Substitutions in a nanobody against GlpE

The starting design is a nanobody modelled against the C-terminal loop of GlpE, a thiosulfate sulfurtransferase from Gammaproteobacteria. All structures and binding effects described here are computed, and none has been measured in a laboratory.

Target sequence: MSNWTHITADELLPNITEWNIVDIRDGNAFSQGHIPGAFHLTNDNVYDYIHKHDFTTPLVVVCYVGNSSRGAAEVLSNSGFENVYSLDGGMSFWRSAHPNIIEFQDD

Starting nanobody: DVQLVESGGGVVQPGGSLRLSCVASGYTVSDYHHGWYRQAPGKEREKVAHIFALNIKLYADSAKGRFTISRDESKNTVYLQMNSLRPEDTAAYYCRAQNSITGESYWGQGTLVTVSS

Structure prediction before any mutation:
């Protein structure tokens, strides 16, 4: 059974301050622009992330173009998160739709 | 030329309030997103609050419910309203502007906040 759903950039936008967002792209991609408030989820921190976050808060998974985030969304849903989404078009479409709502990594 | 000038810092007692101002020049504040950062002696600089387009605001856990970031486009100014101040809020506070598209960023010189009785 699929425990995750798709979400568009426009559907995510009004919720970005209250929902959890994880970005699974590499560190360079994350540093050069991510959705405001996104957490850079890596193999090194995913276990701690799962154990420190409220499973009832919606969780959005972001990748480059929306493909690999589907697999990650399935894994996170199976880990206990109740409302998991994969962002359609990934960060590529987000930049196109909302070019002025992008956070850059601090140095 | 982009410039940011912070003001409004000072010495206050615990429980007090301060409003920090960051007057911007050389750009229109709507073309940039802005943040307030702070650095206490011997500690790493930390983000306190951030404001993006469409009035989207993010806060550090330590600031939630006590601090409010805002913008006044007519005065090209970004504010940080700090309420219920605590001694651990003592730090130098810095304004940062970051171009919404390129990520190029600029910093102010800082304003000092001291919370003590």
């Amino acid at each position: 059974m699929s425990n995750w759903t798709h979400i568009t950039a426009d559907e995510l936008l009004p919720n970005i301050t209250e929902w959890n967002i994880v970005d699974i792209r590499d560190g360079n991609a994350f540093s050069q622009g991510h959705i405001p408030g996104a957490f850079h989820l890596t193999n090194d921190n995913v276990y701690d992330y799962i154990h420190k976050h409220d499973f009832t808060t919606p969780l959005v998974v972001v990748c480059y173009v929306g493909n690999s985030s589907r697999g990650a969304a399935e894994v996170l849903s199976n880990s206990g998160f109740e409302n998991v989404y994969s962002l359609d078009g990934g960060m590529s479409f987000w930049r196109s739709a909302h070019p002025n709502i992008i956070e850059f990594q601090d140095d | 030329d982009v410039q940011l000038v912070e003001s409004g810092g000072g010495v206050v007692q615990p429980g007090g309030s301060l409003r920090l101002s960051c007057v911007a020049s050389g750009y229109t504040v709507s073309d940039y997103h802005h943040g307030w950062y702070r650095q206490a002696p011997g500690k790493e600089r930390e983000k306190v609050a951030h404001i993006f387009a469409l009035n989207i605001k993010l806060y550090a856990d330590s600031a939630k419910g006590r601090f409010t970031i805002s913008r006044d486009e007519s005065k090209n100014t970004v504010y940080l309203q700090m309420n219920s101040l605590r001694p651990e809020d003592t730090a130098a506070y810095y304004c940062r502007a970051q171009n919404s598209i390129t990520g190029e960023s600029y910093w102010g010189q800082g304003t000092l906040v001291t919370v003590s009785s």

Numbering runs sequentially along each chain, not by an antibody scheme. In the binder's CDR2, F52, A53, L54, I56 and L58 cover a patch formed by target I16, P36 and N100 through E103. Binder H33 hydrogen-bonds to the backbone of target I102, while binder Q98 and S100 rest on target F104 and N100, respectively. The target's E103 forms a salt bridge with binder K47, and its D106 is held by binder Y37 and R96.

Each substitution is made in the parent, meaning the best nanobody so far.

What happens with A to V at position 53, in CDR2?

Prediction: The design ranks far worse. A53 sits against target N100, whereas the valine design cannot be placed with confidence. A side chain that branches so near the backbone may fit poorly here.

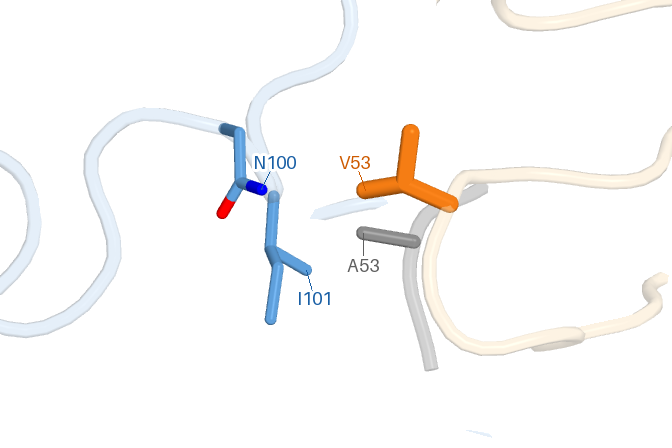
A to V at position 53, with the old side chain in gray, the new one in orange, and target N100 and I101 in blue. The close-ups each come from a single predicted structure, whose polar contacts are dashed; a bond that most other predictions lack is treated as absent in the text.

How does T to R at position 102, in CDR3, fare?

Prediction: It ranks about level with the parent. Both side chains only graze target F104, so the added charge apparently finds no partner.

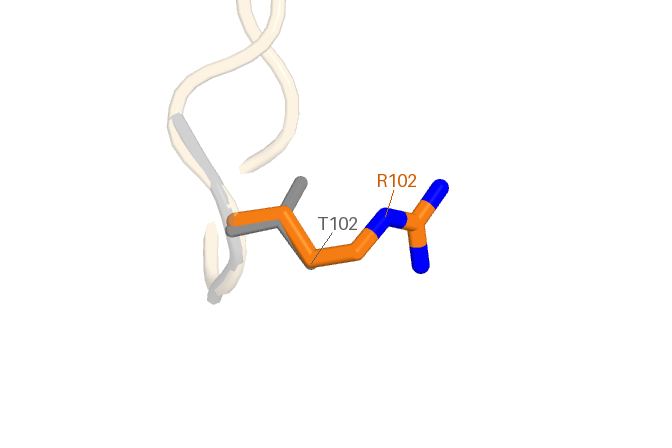
T to R at position 102, with no target residue close enough to draw.

What should we expect from H to Y at position 33, in CDR1?

Prediction: This substitution is predicted to strengthen binding greatly, and the design becomes the parent. Histidine's hydrogen bond to the backbone of target I102 gives way to one with the backbone of F104, and tyrosine also lies against E103. Binder H50 gains packing and a hydrogen bond with target E103, though binder Q98 loses its packing on F104. The longer, hydroxyl-tipped side chain probably suits the spacing of this loop.

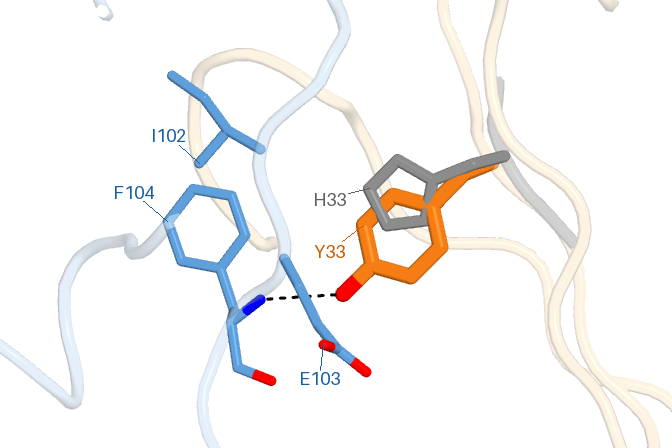
H to Y at position 33, beside target I102, E103 and F104.

What about A to Q at position 53?

Prediction: Glutamine is predicted to be tolerated, without real gain, so the parent keeps alanine. Both rest on target N100. Size alone therefore seems not to explain the valine result, and branching near the backbone remains the likelier cause.

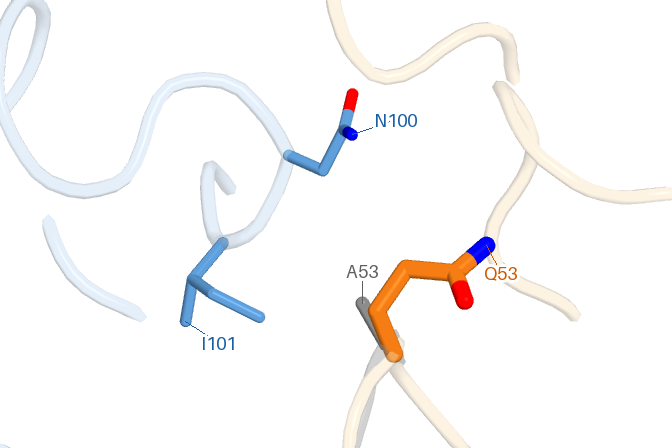
A to Q at position 53, beside target N100 and I101.

What does I to T at position 56, in CDR2, do?

Prediction: It is computed to be highly unfavorable. I56 nestles against target I16 and I101, and with threonine no reliable binding mode emerges. A smaller, polar side chain is probably a poor partner for two isoleucines.

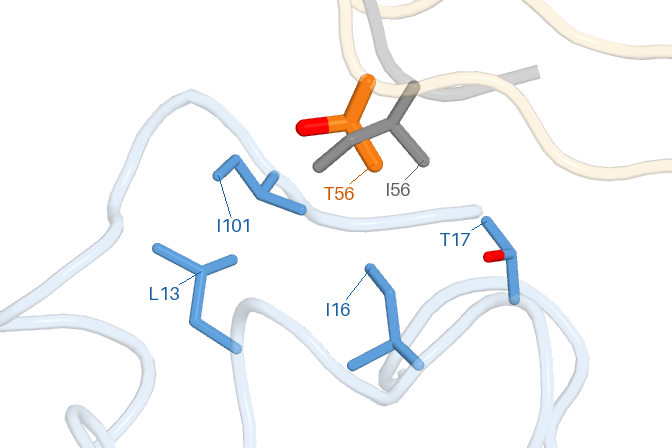
I to T at position 56, near target L13, I16, T17 and I101.

Where does S to G at position 30, in CDR1, leave the design?

Prediction: It ranks far worse. Serine only brushes target N100, yet with glycine the binder's placement becomes uncertain. The contacts do not explain this, though glycine might loosen the loop.

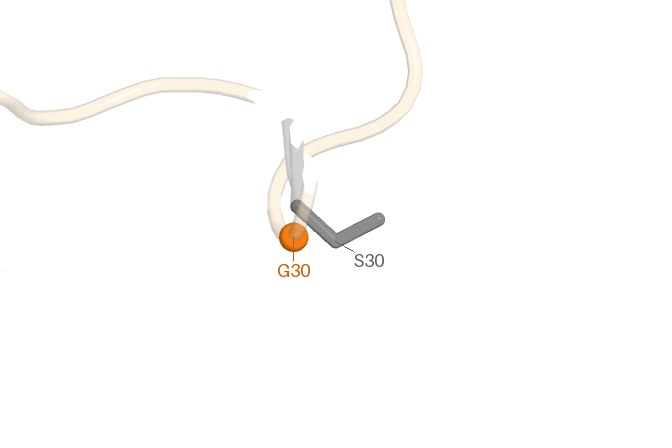
S to G at position 30, with no target residue near enough to show.

What follows from Y to K at position 33?

Prediction: Lysine is predicted to weaken binding sharply. Tyrosine's contacts with target E103 and F104 are replaced by a hydrogen bond to the I102 backbone, like histidine's. Binder H50 stops packing against target E103, while binder K47 gains contact with D106. A flexible chain seems unable to supply the surface that tyrosine's ring offers.

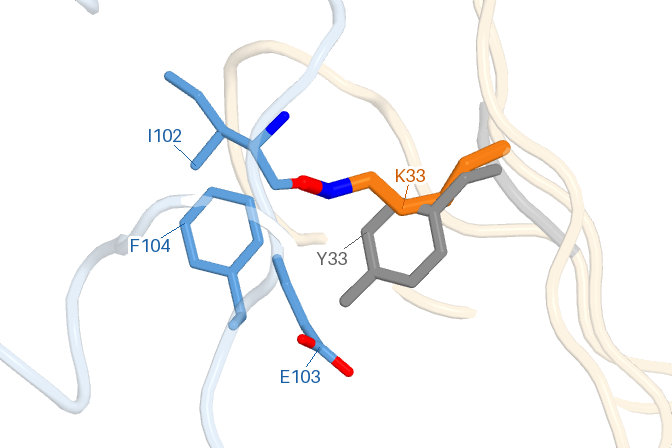
Y to K at position 33, beside target I102, E103 and F104.

How does the interface respond to R to W at position 96, in CDR3?

Prediction: The substitution is predicted to be severely damaging. In the parent, R96 forms salt bridges with target D106 and D107; with tryptophan there is no dependable model of the complex. A bulky, neutral ring presumably cannot replace that charge pairing.

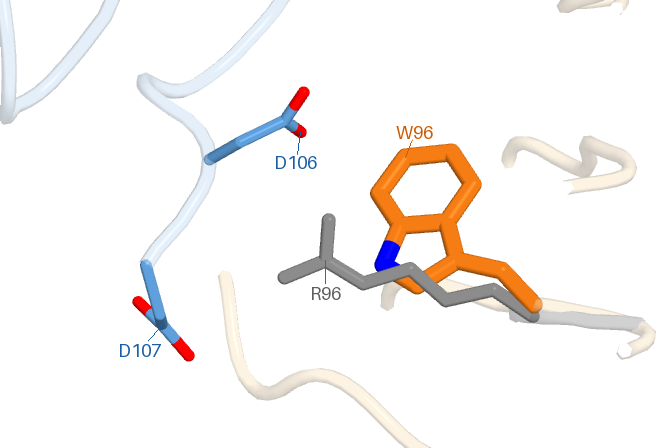
R to W at position 96, with the variant laid onto the parent's pose near target D106 and D107.

Suppose we make F to S at position 52, in CDR2: what then?

Prediction: The design ranks far worse. F52 lies against target P36 and E103, and the serine design has no convincing placement. Losing the ring likely removes a broad packing surface.

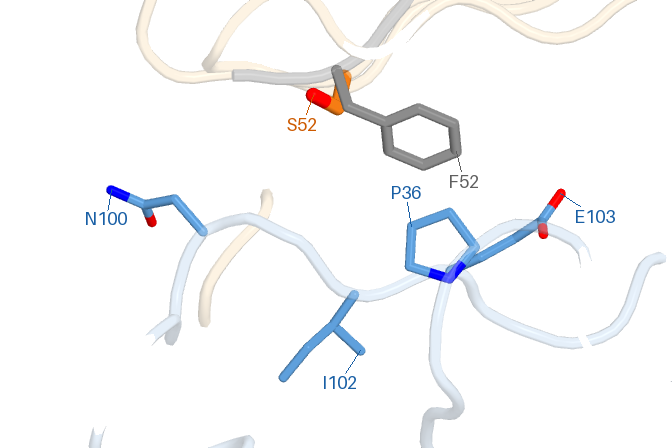
F to S at position 52, with the variant laid onto the parent's pose near target P36, N100, I102 and E103.

What comes of T to A at position 102?

Prediction: The effect is computed to be about neutral, and the parent stays. Alanine, like threonine, hardly meets target F104. Binder I101 loses its contact with target P99, at no evident cost.

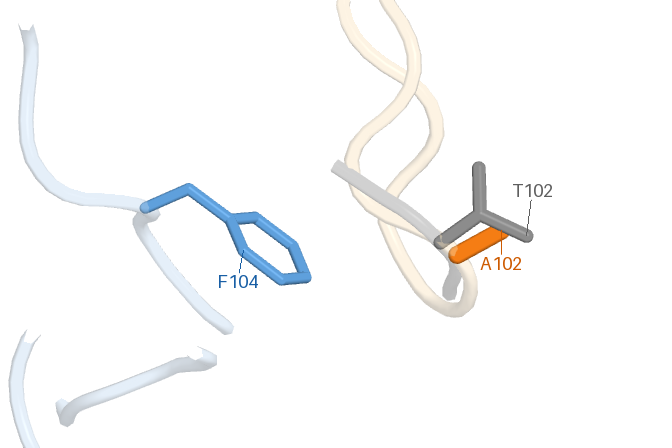
T to A at position 102, near target F104.

How does I to A at position 56 compare with the parent?

Prediction: Alanine is predicted to weaken binding greatly. Isoleucine's fit against target I16 and I101 gives way to an uncertain complex. Since alanine adds no polar group, lost hydrophobic bulk is the simplest explanation for both this and the threonine result.

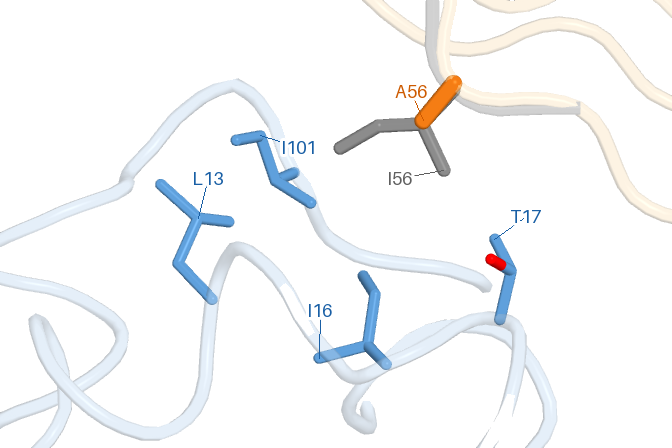
I to A at position 56, with the variant laid onto the parent's pose near target L13, I16, T17 and I101.

What would you expect of L to F at position 54, in CDR2?

Prediction: It is computed to be strongly unfavorable. Leucine presses against target I101, but the phenylalanine design cannot be positioned reliably. Both are hydrophobic, which suggests that the larger, rigid ring does not fit.

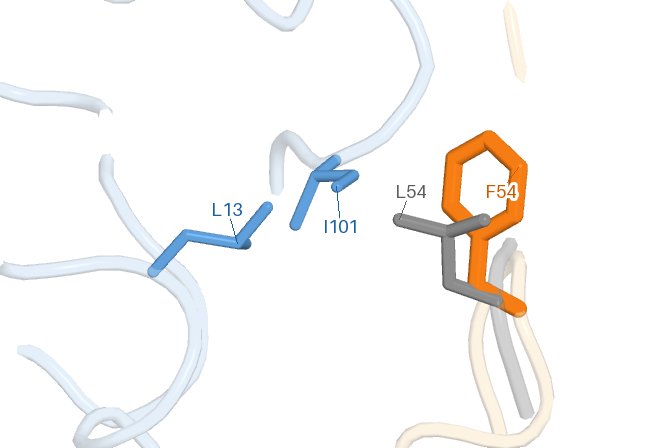
L to F at position 54, beside target L13 and I101.

What is the effect of Q to R at position 98, in CDR3?

Prediction: The design ranks better and becomes the parent, with Y33 retained. Glutamine only skims target F104, whereas arginine packs against it and hydrogen-bonds to the backbone of target Q105. Its greater reach plausibly allows both contacts.

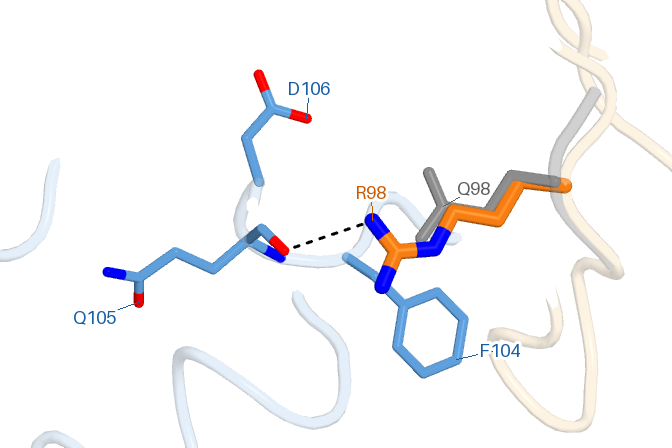
Q to R at position 98, beside target F104, Q105 and D106.

Where does Y to I at position 33 rank?

Prediction: Far worse than the parent. Tyrosine engages target E103 and the F104 backbone, while isoleucine holds no consistent contact and the binder sits differently. Hydrophobicity without the ring and hydroxyl appears insufficient.

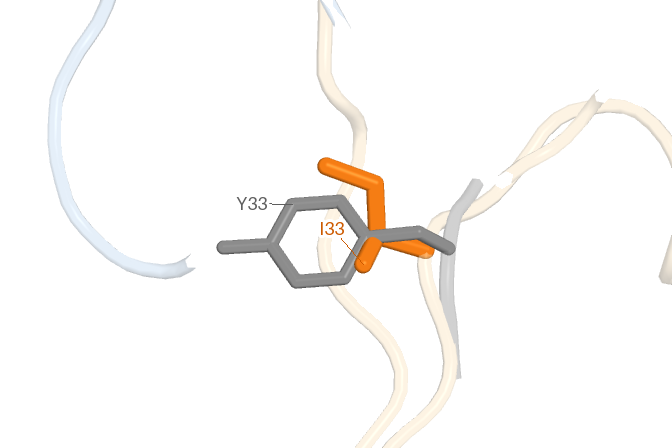
Y to I at position 33, with the parent laid onto the new pose and no target residue close enough to draw.

What happens with H to K at position 50, in CDR2?

Prediction: Lysine is predicted to be advantageous, and this design becomes the parent. H50 packs against and hydrogen-bonds to target E103; K50 forms salt bridges with both E103 and D106. Binder K47 loses its bridge to E103, and binder L58 gains contact with target G37. A positive charge between the two acids seems to outweigh the lost bridge.

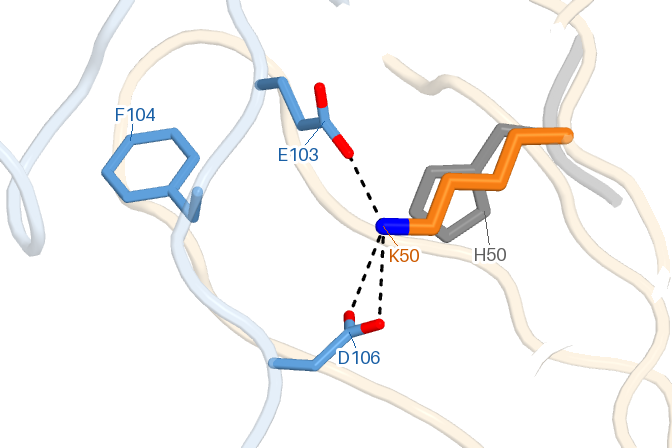
H to K at position 50, beside target E103, F104 and D106.

How does S to L at position 100, in CDR3, turn out?

Prediction: It is predicted to be tolerated, with little change, and is not carried forward. Either side chain rests on target N100, and the extra bulk finds no new partner.

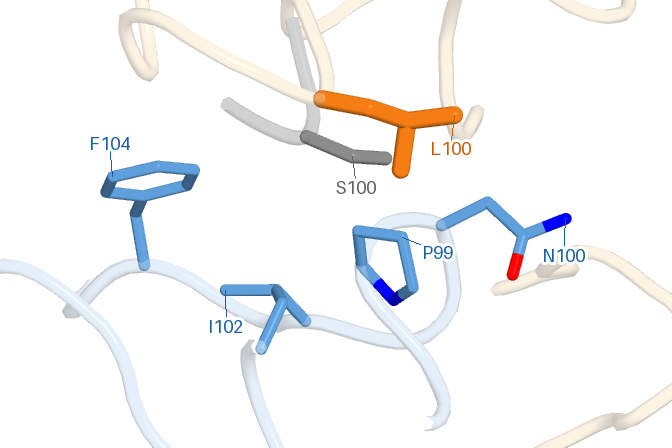
S to L at position 100, near target P99, N100, I102 and F104.

What does K to T at position 57, in CDR2, do?

Prediction: The ranking is essentially unchanged, and the parent stays. Both residues make only glancing contact with target T17, which suggests a peripheral position.

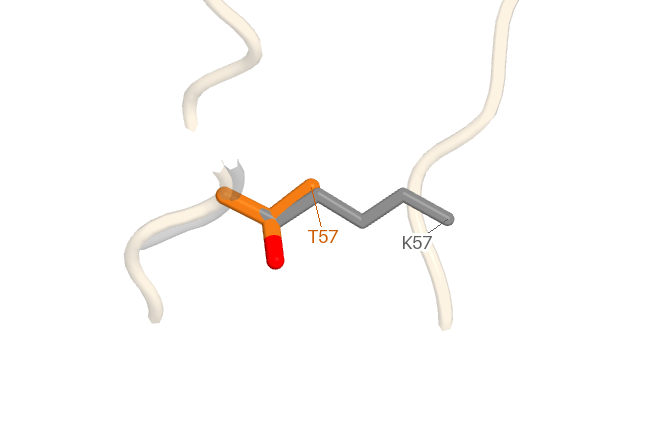
K to T at position 57, with no target residue near enough to show.

The best design overall combines H to Y at position 33, Q to R at position 98 and H to K at position 50. It ranks far better than the start, and its interface is predicted with confidence. In this complex, binder R98 also forms a salt bridge with target D106.

Final nanobody: DVQLVESGGGVVQPGGSLRLSCVASGYTVSDYYHGWYRQAPGKEREKVAKIFALNIKLYADSAKGRFTISRDESKNTVYLQMNSLRPEDTAAYYCRARNSITGESYWGQGTLVTVSS

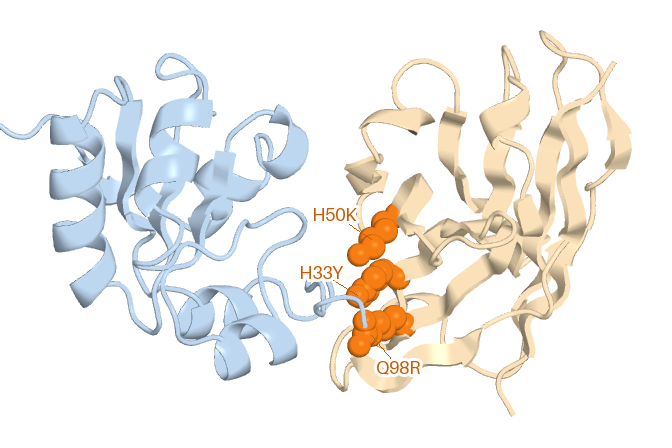
The whole final complex, with the target in pale blue, the binder in pale orange, and side chains that differ from the start as orange spheres.

What, then, does GlpE want from a binder? The predictions favor long, positive side chains around its acidic tail: binder K50 between target E103 and D106, R96 at D106 and D107, and R98 along F104 through D106. They also favor tyrosine at binder position 33, where it combines packing with a backbone hydrogen bond. Lysine there ranks far worse, so charge appears useful only where it is well placed.

Beside these polar contacts, the predictions favor keeping the binder's hydrophobic CDR2 surface: aromatic F52 on target P36 and E103, L54 on target I101, and I56 on target I16 and I101. Binder Y37 and L58 also make contacts, but their alternatives are untested. The substitutions tried at binder positions 57, 100 and 102 make little difference. The predictions argue against shrinking F52 or I56, replacing Y33 with lysine or isoleucine, and introducing phenylalanine at 54, valine at 53, glycine at 30 or tryptophan at 96.